Engineer: The target is the phage tail tube assembly chaperone from Pediococcus pentosaceus: MAVKINAKILGINKPIEVKESNRNLKLAMKLQIKFAENSEIDSDDAMESITGLLEIEEATTEFISTVLRLNEKQQEELEDLDQEETGDLLQEVLSKLLHLDEAEDEDNGEPVKK

The starting antibody Fv, with heavy chain (HC) and light chain (LC) each numbered sequentially, is: VH: QVQLQHSGGGLEQPGGSLRISCAASGFFGMVRGISWVRQAPGKGLQWVSTIDTNSGDMHYADSVRGRFTVSRDTSKNMVYLQMNSLRVEDTALYYCVKQFVINLFWGQGTLVTVSS VL: DIQMTQSPATLSVSPGETVTLSCRASQSKIGFGAWYRHKAGQAPMILVSGQGPQFSGAPARFSGSGYGTEFTLTITSLQSEDFAVYYCLQPSPWRTTFGQGTKVEVK

Predicted starting complex, target first:
């Protein structure tokens, strides 16, 4: 099964087709584990906080690059994103790959238009 | 460490109002969701509401829709839950939770008691 | 809505036993979940994913498995701190769906 992922923020106008492979699902899980392991980013120890932030950013960009099969130019575009932009792309990749949006459309909250 | 500091809470009468809040500090800019999850005495964990701290999109459980309002102050990294028209069944320990897929980072919780 | 149904509701066991907890999701399109242990007075702790990978802070005696709508948590050699309530959950970008919980108590 494949999903289509919006990566226009990287200059990719057509949605990227990504296979729902065991490999890609394991990559998504490993990223989740990395986030849990680096909860110490909030610690009072400044060096631990910096180390944890770098590990999360490196794991995130590696995850996105691998799943979307980005070339070197596209990886440079990814590295140039700010944290909010990276978070938007990460959310798009995870939501599509894990089918999060399909299960949850019944809430009556008001989404803010993008 | 993710730190989620609660404030507010306390005792209120049915039909009353109460606001609880959560200060989220030291968090990744990439992780966006803040949820309220509650546990009534003798009951399990129940999701209440979520706000996307970047977009401001809001979501509510059916049991609180129309009575509770989640909101944020991005300049202070604060999230609020305004609880109106309180009922006895809203009595619970309310957790502020930073949400990232299956990873939940929990605050210590604040107690809300609704009784006559 | 996605509903998570856990079984059993309560399990009475002795330390050192091996136990298996079950969780069923109402929809098959969600094949990704997690197990949490909730001890009184503490925040819930993530243990394992429903598809197997163990979180590094979780003791090795916890293992998860699951596909489709069925997820299990196995606890080998149950320890005193394992007498607690266990929740399965389904991920969502904007809500968290918990099972009703399984209480593991000392026999």
């Amino acid at each position: 099964m494949a999903v289509k992922i919006n990566a226009k923020i990287l200059g990719i106008n057509k949605p990227i087709e990504v296979k729902e492979s065991n490999r890609n699902l394991k990559l998504a899980m490993k990223l989740q584990i990395k986030f849990a392991e680096n909860s110490e980013i909030d610690s009072d120890d400044a060096m631990e906080s910096i180390t944890g932030l770098l590990e999360i950013e490196e794991a995130t960009t590696e995850f996105i690059s691998t799943v979307l099969r980005l070339n070197e130019k596209q990886q440079e575009e990814l590295e140039d994103l700010d944290q909010e932009e990276t978070g938007d792309l990460l959310q798009e990749v995870l939501s599509k790959l894990l089918h999060l949006d399909e299960a949850e459309d019944e809430d009556n909250g008001e989404p803010v238009k993008k | 460490q993710v730190q989620l500091q609660h404030s507010g809470g306390g005792l209120e009468q049915p039909g009353g109002s109460l606001r609880i809040s959560c200060a989220a500090s030291g968090f990744f800019g990439m992780v966006r969701g803040i949820s309220w999850v509650r546990q009534a005495p003798g009951k399990g964990l129940q999701w209440v509401s979520t706000i996307d701290t970047n977009s401001g999109d809001m979501h509510y459980a059916d049991s609180v829709r129309g009575r509770f309002t989640v909101s944020r102050d991005t300049s202070k990294n604060m999230v609020y839950l305004q609880m109106n028209s309180l009922r006895v069944e809203d009595t619970a320990l309310y957790y502020c939770v930073k949400q990232f897929v299956i990873n939940l980072f929990w605050g210590q919780g604040t107690l809300v008691t609704v009784s006559s | 809505d996605i509903q998570m149904t856990q079984s059993p509701a309560t399990l009475s066991v002795s330390p050192g036993e091996t136990v298996t907890l079950s969780c069923r999701a109402s929809q098959s399109k969600i094949g990704f979940g997690a197990w949490y242990r909730h001890k009184a007075g503490q925040a819930p702790m993530i243990l394992v994913s429903g598809q197997g990978p163990q979180f590094s802070g979780a003791p090795a005696r916890f293992s998860g498995s699951g596909y489709g709508t069925e997820f299990t948590l196995t606890i080998t050699s149950l320890q005193s701190e394992d007498f607690a309530v266990y929740y399965c959950l389904q991920p969502s970008p904007w809500r968290t769906t918990f099972g009703q919980g399984t209480k593991v108590e000392v026999k």

Analyst: All structures and binding outcomes here are computed estimates, and none has been measured.

Engineer: The first step pairs HC Arg32Leu in CDR-H1 with LC Pro91Lys in CDR-L3. The arginine forms a salt bridge with target Asp88, and the proline grazes target Leu100. Is predicted binding better, worse or the same?

Analyst: Far worse, so the starting design remains our template. The variant has no reliable pose. Leucine cannot keep the salt bridge, a plausible cost, but the lysine may also contribute.

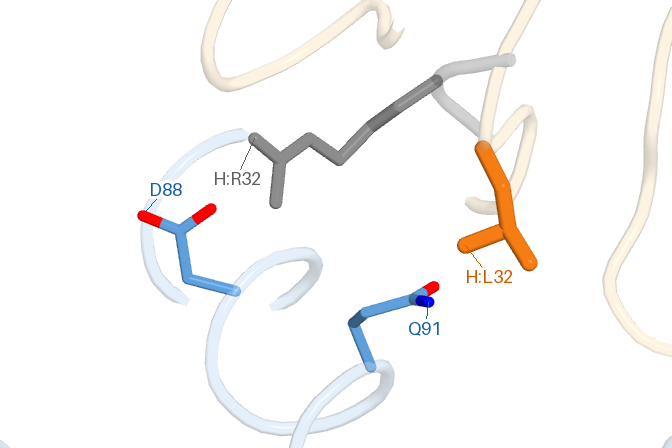
HC Arg32Leu, laid onto the earlier pose, near target Asp88 and Gln91, with the old side chain gray, the new one orange and target residues blue. In every panel, a dashed line is a polar contact in that particular model; the description keeps to bonds found in a majority of the models.

Engineer: HC Phe100, in CDR-H3, rests against target Gln32, Phe35, Leu90 and Leu94. After HC Phe100Leu, does the antibody bind more or less avidly?

Analyst: Less avidly, by prediction, and the template stays. The pose is uncertain, but leucine probably fills this largely hydrophobic patch less well than a broad aromatic ring.

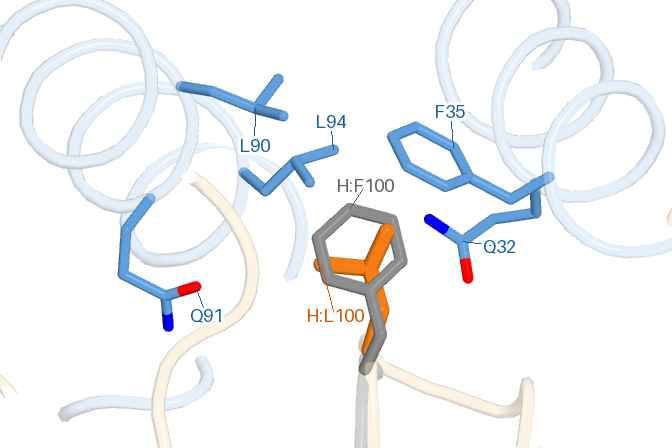
HC Phe100Leu with target Gln32, Phe35, Leu90 and Leu94.

Engineer: Take the same phenylalanine and contacts, with HC Phe100Tyr. Gain, loss or wash?

Analyst: A predicted loss, again without a dependable pose, so phenylalanine stays. Tyrosine keeps the ring but adds a hydroxyl, which may lack room or a polar partner. The site seems to select for both shape and hydrophobicity.

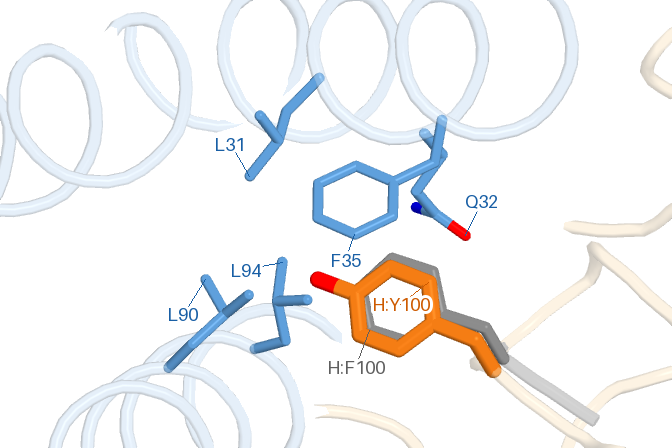
HC Phe100Tyr with target Leu31, Gln32, Phe35, Leu90 and Leu94.

Engineer: HC Met58, in CDR-H2, only brushes target Gly109 and Glu110. Does HC Met58Thr hurt or help?

Analyst: Neither, in the prediction, and the template is unchanged. Threonine makes no lasting target contact. Methionine was probably contributing little against this loop near the target's end.

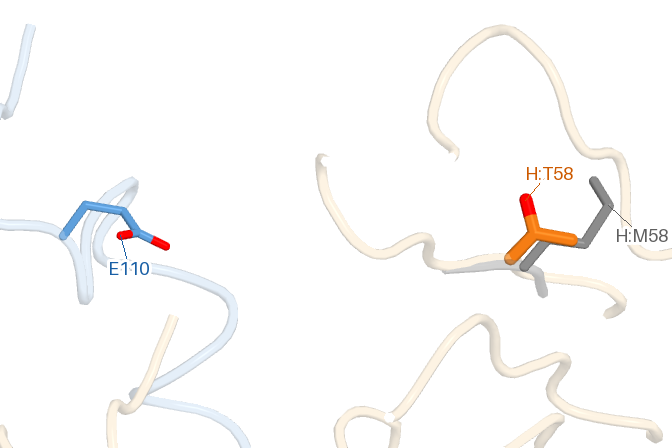
HC Met58Thr near target Glu110.

Engineer: Next are HC Met30Leu in CDR-H1 and LC Pro53Phe in CDR-L2. The methionine lies against target Thr60, Thr86 and Gly87, while the proline skims target Met29. Do they do anything to binding?

Analyst: Yes, they are predicted to strengthen it, and both enter the template. The leucine keeps the Thr86 contact, and the phenylalanine settles against target Met29. Elsewhere, HC Phe27 reaches target Phe35 and Ile56, and HC Asn54 hydrogen-bonds to target Asp88. An aromatic ring suits methionine's flexible, nonpolar side chain, but neither swap can be credited alone.

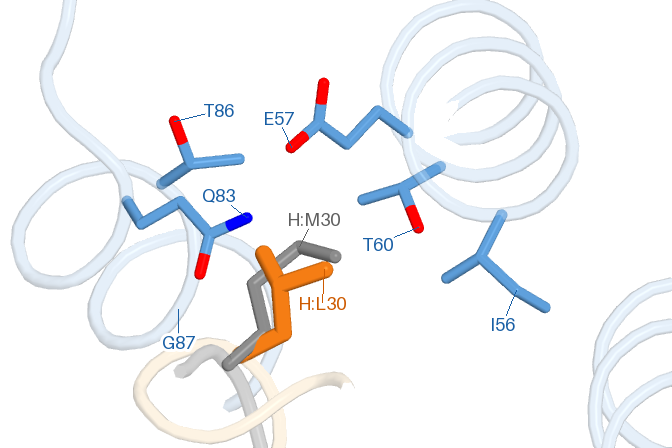
HC Met30Leu with target Thr60, Gln83, Thr86 and Gly87.

Engineer: Now HC Phe28Leu in CDR-H1 and LC Phe55Tyr in CDR-L2. The former ring grazes target Gln83, and the latter covers target Met29, Gln32, Ile33 and Ala36. Should I worry about binding?

Analyst: Yes, it is predicted to worsen, so neither is kept. The leucine has no steady contact, and the tyrosine retains only target Ile33 and Ala36. CDR-H3 loses contacts too. A hydroxyl may suit this mostly nonpolar helix face poorly, though either swap could be responsible.

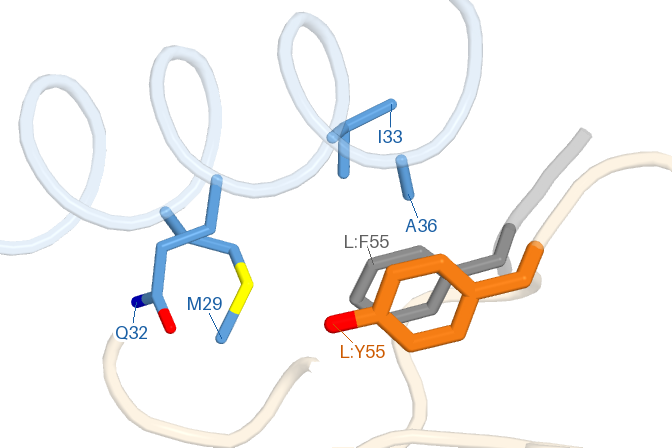
LC Phe55Tyr with target Met29, Gln32, Ile33 and Ala36.

Engineer: HC Phe100Tyr now comes with LC Lys29Arg in CDR-L1. Here the phenylalanine contacts target Leu31, Gln32, Phe35, Leu90 and Leu94, with a backbone hydrogen bond to Gln32. The lysine just reaches target His99. Better, worse or the same as the template?

Analyst: Far worse in the prediction, and both are dropped. No trustworthy pose emerges. The tyrosine was already unfavorable alone, making it a likely contributor, while the arginine's share is unknown.

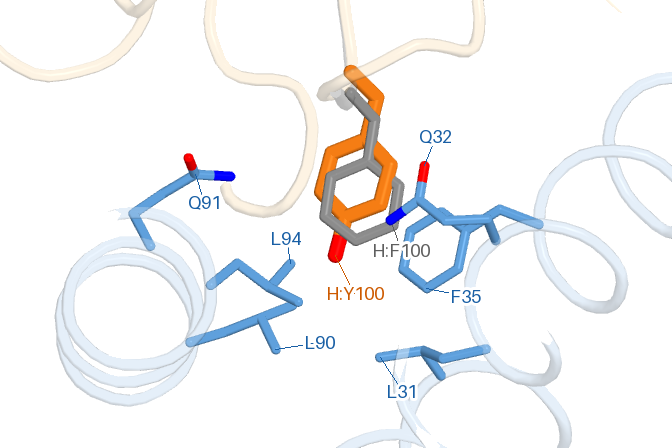
HC Phe100Tyr with target Leu31, Gln32, Phe35, Leu90 and Leu94.

Engineer: In CDR-H3, HC Val101 touches target Gln32 and Leu98. HC Ile102 touches target Met29 and Gln32, and its backbone hydrogen-bonds to Gln32. With HC Val101Met and HC Ile102Phe, is binding more or less avid?

Analyst: Much less avid, the prediction suggests, so the template stands. The pose is unresolved. Enlarging adjacent side chains may crowd the loop where it meets the target helix.

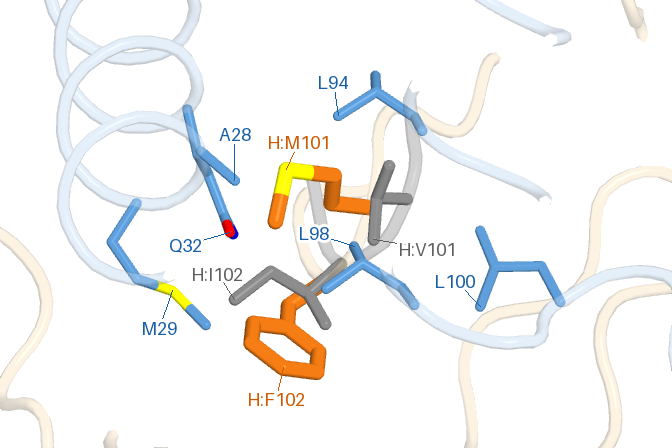
HC Val101Met and HC Ile102Phe with target Met29, Gln32, Leu94 and Leu98.

Engineer: LC Pro93, in CDR-L3, leans on target Leu100. Is LC Pro93Arg a gain, loss or wash?

Analyst: A predicted gain, and it joins the template. Arginine keeps the Leu100 contact and adds a backbone-to-backbone hydrogen bond there. It also hydrogen-bonds to target Ser95 and forms a salt bridge with target Asp101. Proline cannot donate hydrogen bonds, so these polar links probably outweigh the like charge of nearby target Lys96.

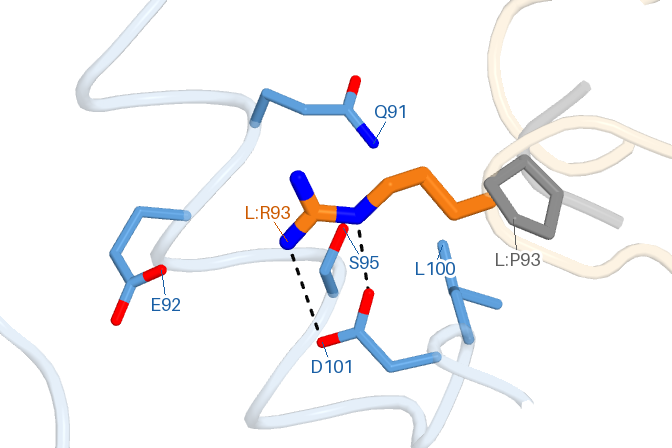
LC Pro93Arg with target Gln91, Ser95, Leu100 and Asp101.

Engineer: LC Ile30, in CDR-L1, sits against target Glu20, Leu25 and His99. Does LC Ile30Arg hurt or help?

Analyst: Neither, as modelled, so it is not adopted at this step. Arginine forms a salt bridge with target Glu20, still touches Leu25 and His99, and hydrogen-bonds to His99. Meanwhile, HC Val101 loses target Leu100 and LC Phe32 loses target Leu25. Those losses, or the cost of shedding water from charged groups, may cancel the benefit.

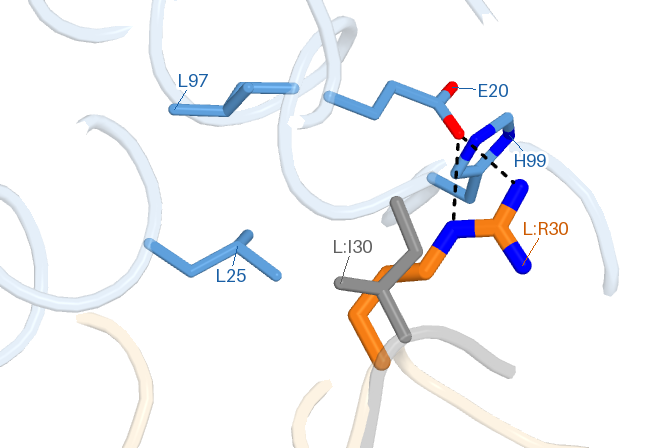
LC Ile30Arg with target Glu20, Leu25 and His99.

Engineer: Consider HC Ile102Arg with LC Phe32Met in CDR-L1. The isoleucine still meets target Met29 and Gln32, and the phenylalanine spans target Leu25, Ala28, Met29, Gln32 and Leu98. Any effect on binding?

Analyst: Yes, predicted binding weakens, and the template keeps both old residues. The arginine hydrogen-bonds to target Gln32, and the methionine touches target Leu98 and Leu100, but neither covers Met29. HC Phe100 and HC Asn103 also lose hydrogen bonds to target Gln32. Reduced coverage of that helix is a plausible cause.

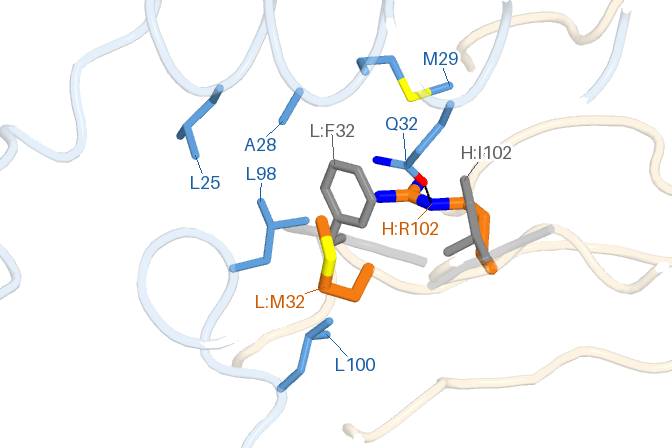
LC Phe32Met and HC Ile102Arg with target Leu25, Met29, Gln32, Leu98 and Leu100.

Engineer: LC Arg93Thr replaces the arginine engaging target Ser95, Leu100 and Asp101. Should I be worried?

Analyst: No, predicted binding is about the same, and arginine stays in the template. Threonine touches target Gln91 and hydrogen-bonds to target Ser95 and Asp101. The earlier gain therefore seems not to require a positive charge. Hydrogen bonding, or simply replacing proline, fits both results.

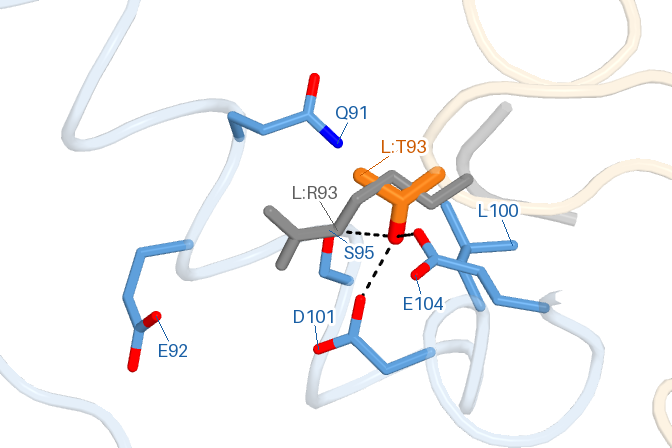
LC Arg93Thr with target Gln91, Ser95, Leu100 and Asp101.

Engineer: Now HC Asn103Val in CDR-H3 accompanies LC Ile30Arg. The asparagine hydrogen-bonds with the side chain and backbone of target Gln32, and the isoleucine touches target Glu20, Leu25 and His99. Better, worse or the same?

Analyst: Better, by prediction, and both join the template. Valine nestles against target Gln32 and Ala36, while arginine again pairs with target Glu20. HC Phe100, HC Phe105 and LC Phe53 pick up target Leu31, Phe35 and Ile33, respectively. Since the arginine alone was neutral, valine probably drives the gain, though they may cooperate. Nonpolar contact here seems worth more than asparagine's hydrogen bonds.

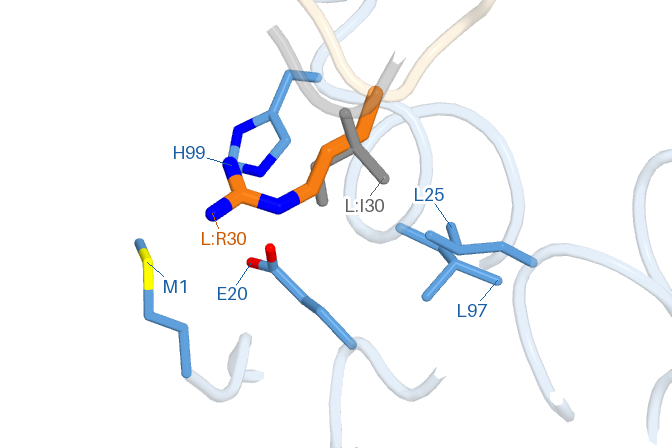
LC Ile30Arg with target Glu20, Leu25 and His99.

Engineer: LC Ser49, a framework residue, touches target Met29. After LC Ser49Lys, is binding more or less avid?

Analyst: Less avid, as computed, so serine stays. Lysine finds no stable target contact. A long, charged side chain probably fits poorly beside this hydrophobic residue.

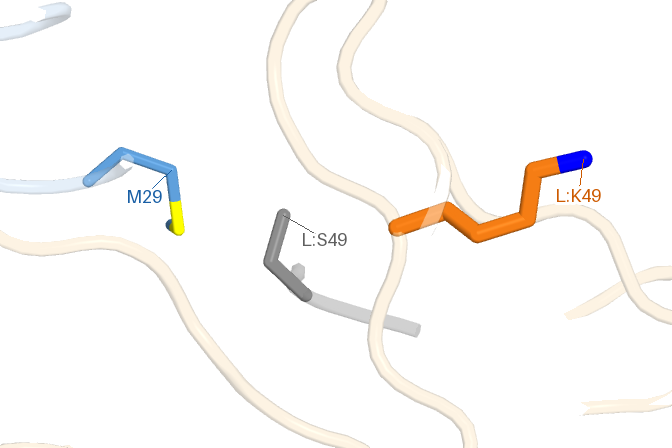
LC Ser49Lys near target Met29.

Engineer: Next, HC Leu30Ile with HC Ile102Phe. The leucine contacts target Thr60, Gln83 and Thr86. The isoleucine touches target Met29 and bonds through its backbone to target Gln32. Gain, loss or wash?

Analyst: A large predicted loss, and neither is kept. HC Ile30 shifts to target Phe35 and Glu57, while HC Phe102 keeps the old contacts and also lies against target Gln32. HC Val101 loses target Leu98, and LC Ser49 loses target Met29. The contacts don't fully explain so large a drop. HC Ile102Phe appears in both this and an earlier steep loss, but never alone.

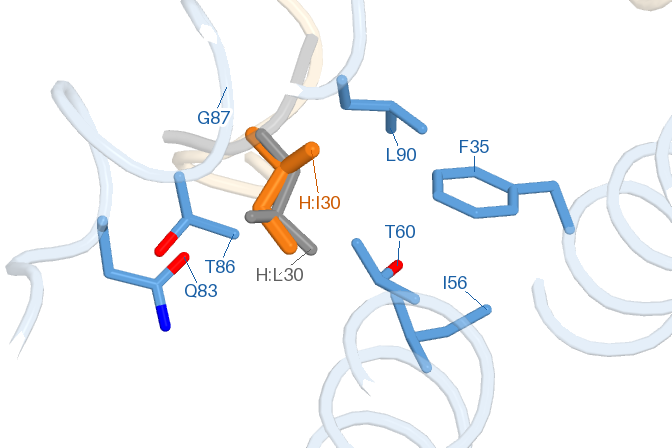
HC Leu30Ile with target Phe35, Thr60, Gln83 and Thr86.

Engineer: HC Asn54, in CDR-H2, touches target Glu84 and hydrogen-bonds to target Asp88. LC Pro91 still grazes target Leu100. Do HC Asn54Tyr and LC Pro91Phe hurt or help?

Analyst: They hurt predicted binding, so the template holds. Tyrosine keeps the Glu84 contact but loses the Asp88 bond, and phenylalanine hardly reaches Leu100. LC Lys29 also loses its hydrogen bond to the backbone of target His99. The added bulk may cost polar links, though the swaps' effects cannot be separated.

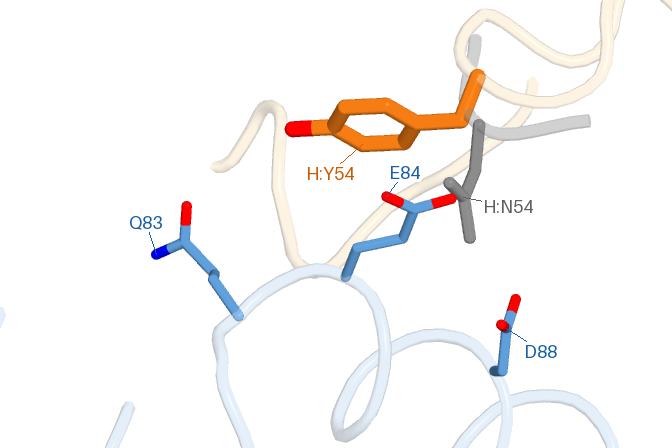
HC Asn54Tyr with target Gln83, Glu84 and Asp88.

Engineer: Which design is best overall?

Analyst: The one carrying HC Met30Leu, HC Asn103Val, LC Ile30Arg, LC Pro53Phe and LC Pro93Arg. It is predicted to bind far better than the start, with a confidently modelled interface: VH: QVQLQHSGGGLEQPGGSLRISCAASGFFGLVRGISWVRQAPGKGLQWVSTIDTNSGDMHYADSVRGRFTVSRDTSKNMVYLQMNSLRVEDTALYYCVKQFVIVLFWGQGTLVTVSS VL: DIQMTQSPATLSVSPGETVTLSCRASQSKRGFGAWYRHKAGQAPMILVSGQGFQFSGAPARFSGSGYGTEFTLTITSLQSEDFAVYYCLQPSRWRTTFGQGTKVEVK

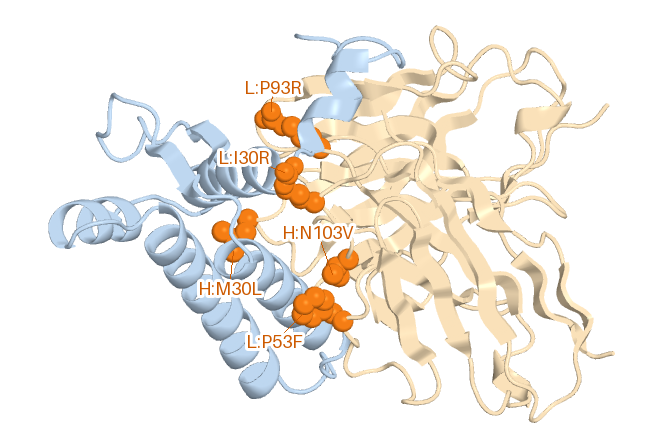
The final complex, with the target pale blue, the antibody pale orange and side chains that differ from the start as orange spheres.

Engineer: What does this target want from a binder?

Analyst: The predictions favor hydrophobic coverage of its helices. HC Phe100 sits among target Leu31, Phe35, Leu90 and Leu94, where neither leucine nor tyrosine does as well. Compact nonpolar residues at HC 101 to 103 surround target Gln32. Phenylalanines at LC 32, 53 and 55 cover target Leu25, Met29, Ile33 and Ala36, and HC Leu30 meets target Thr60 and Thr86.

Around that core, the favored designs offer polar partners: HC Arg32 and HC Asn54 for target Asp88, and arginine or threonine at LC 93 for target Asp101. The salt bridge from LC Arg30 to target Glu20 appears optional. The predictions argue against lysine at LC 49 and, less certainly because those swaps come in pairs, against extra bulk at HC 101 and 102 or giving up the bonds to target Asp88.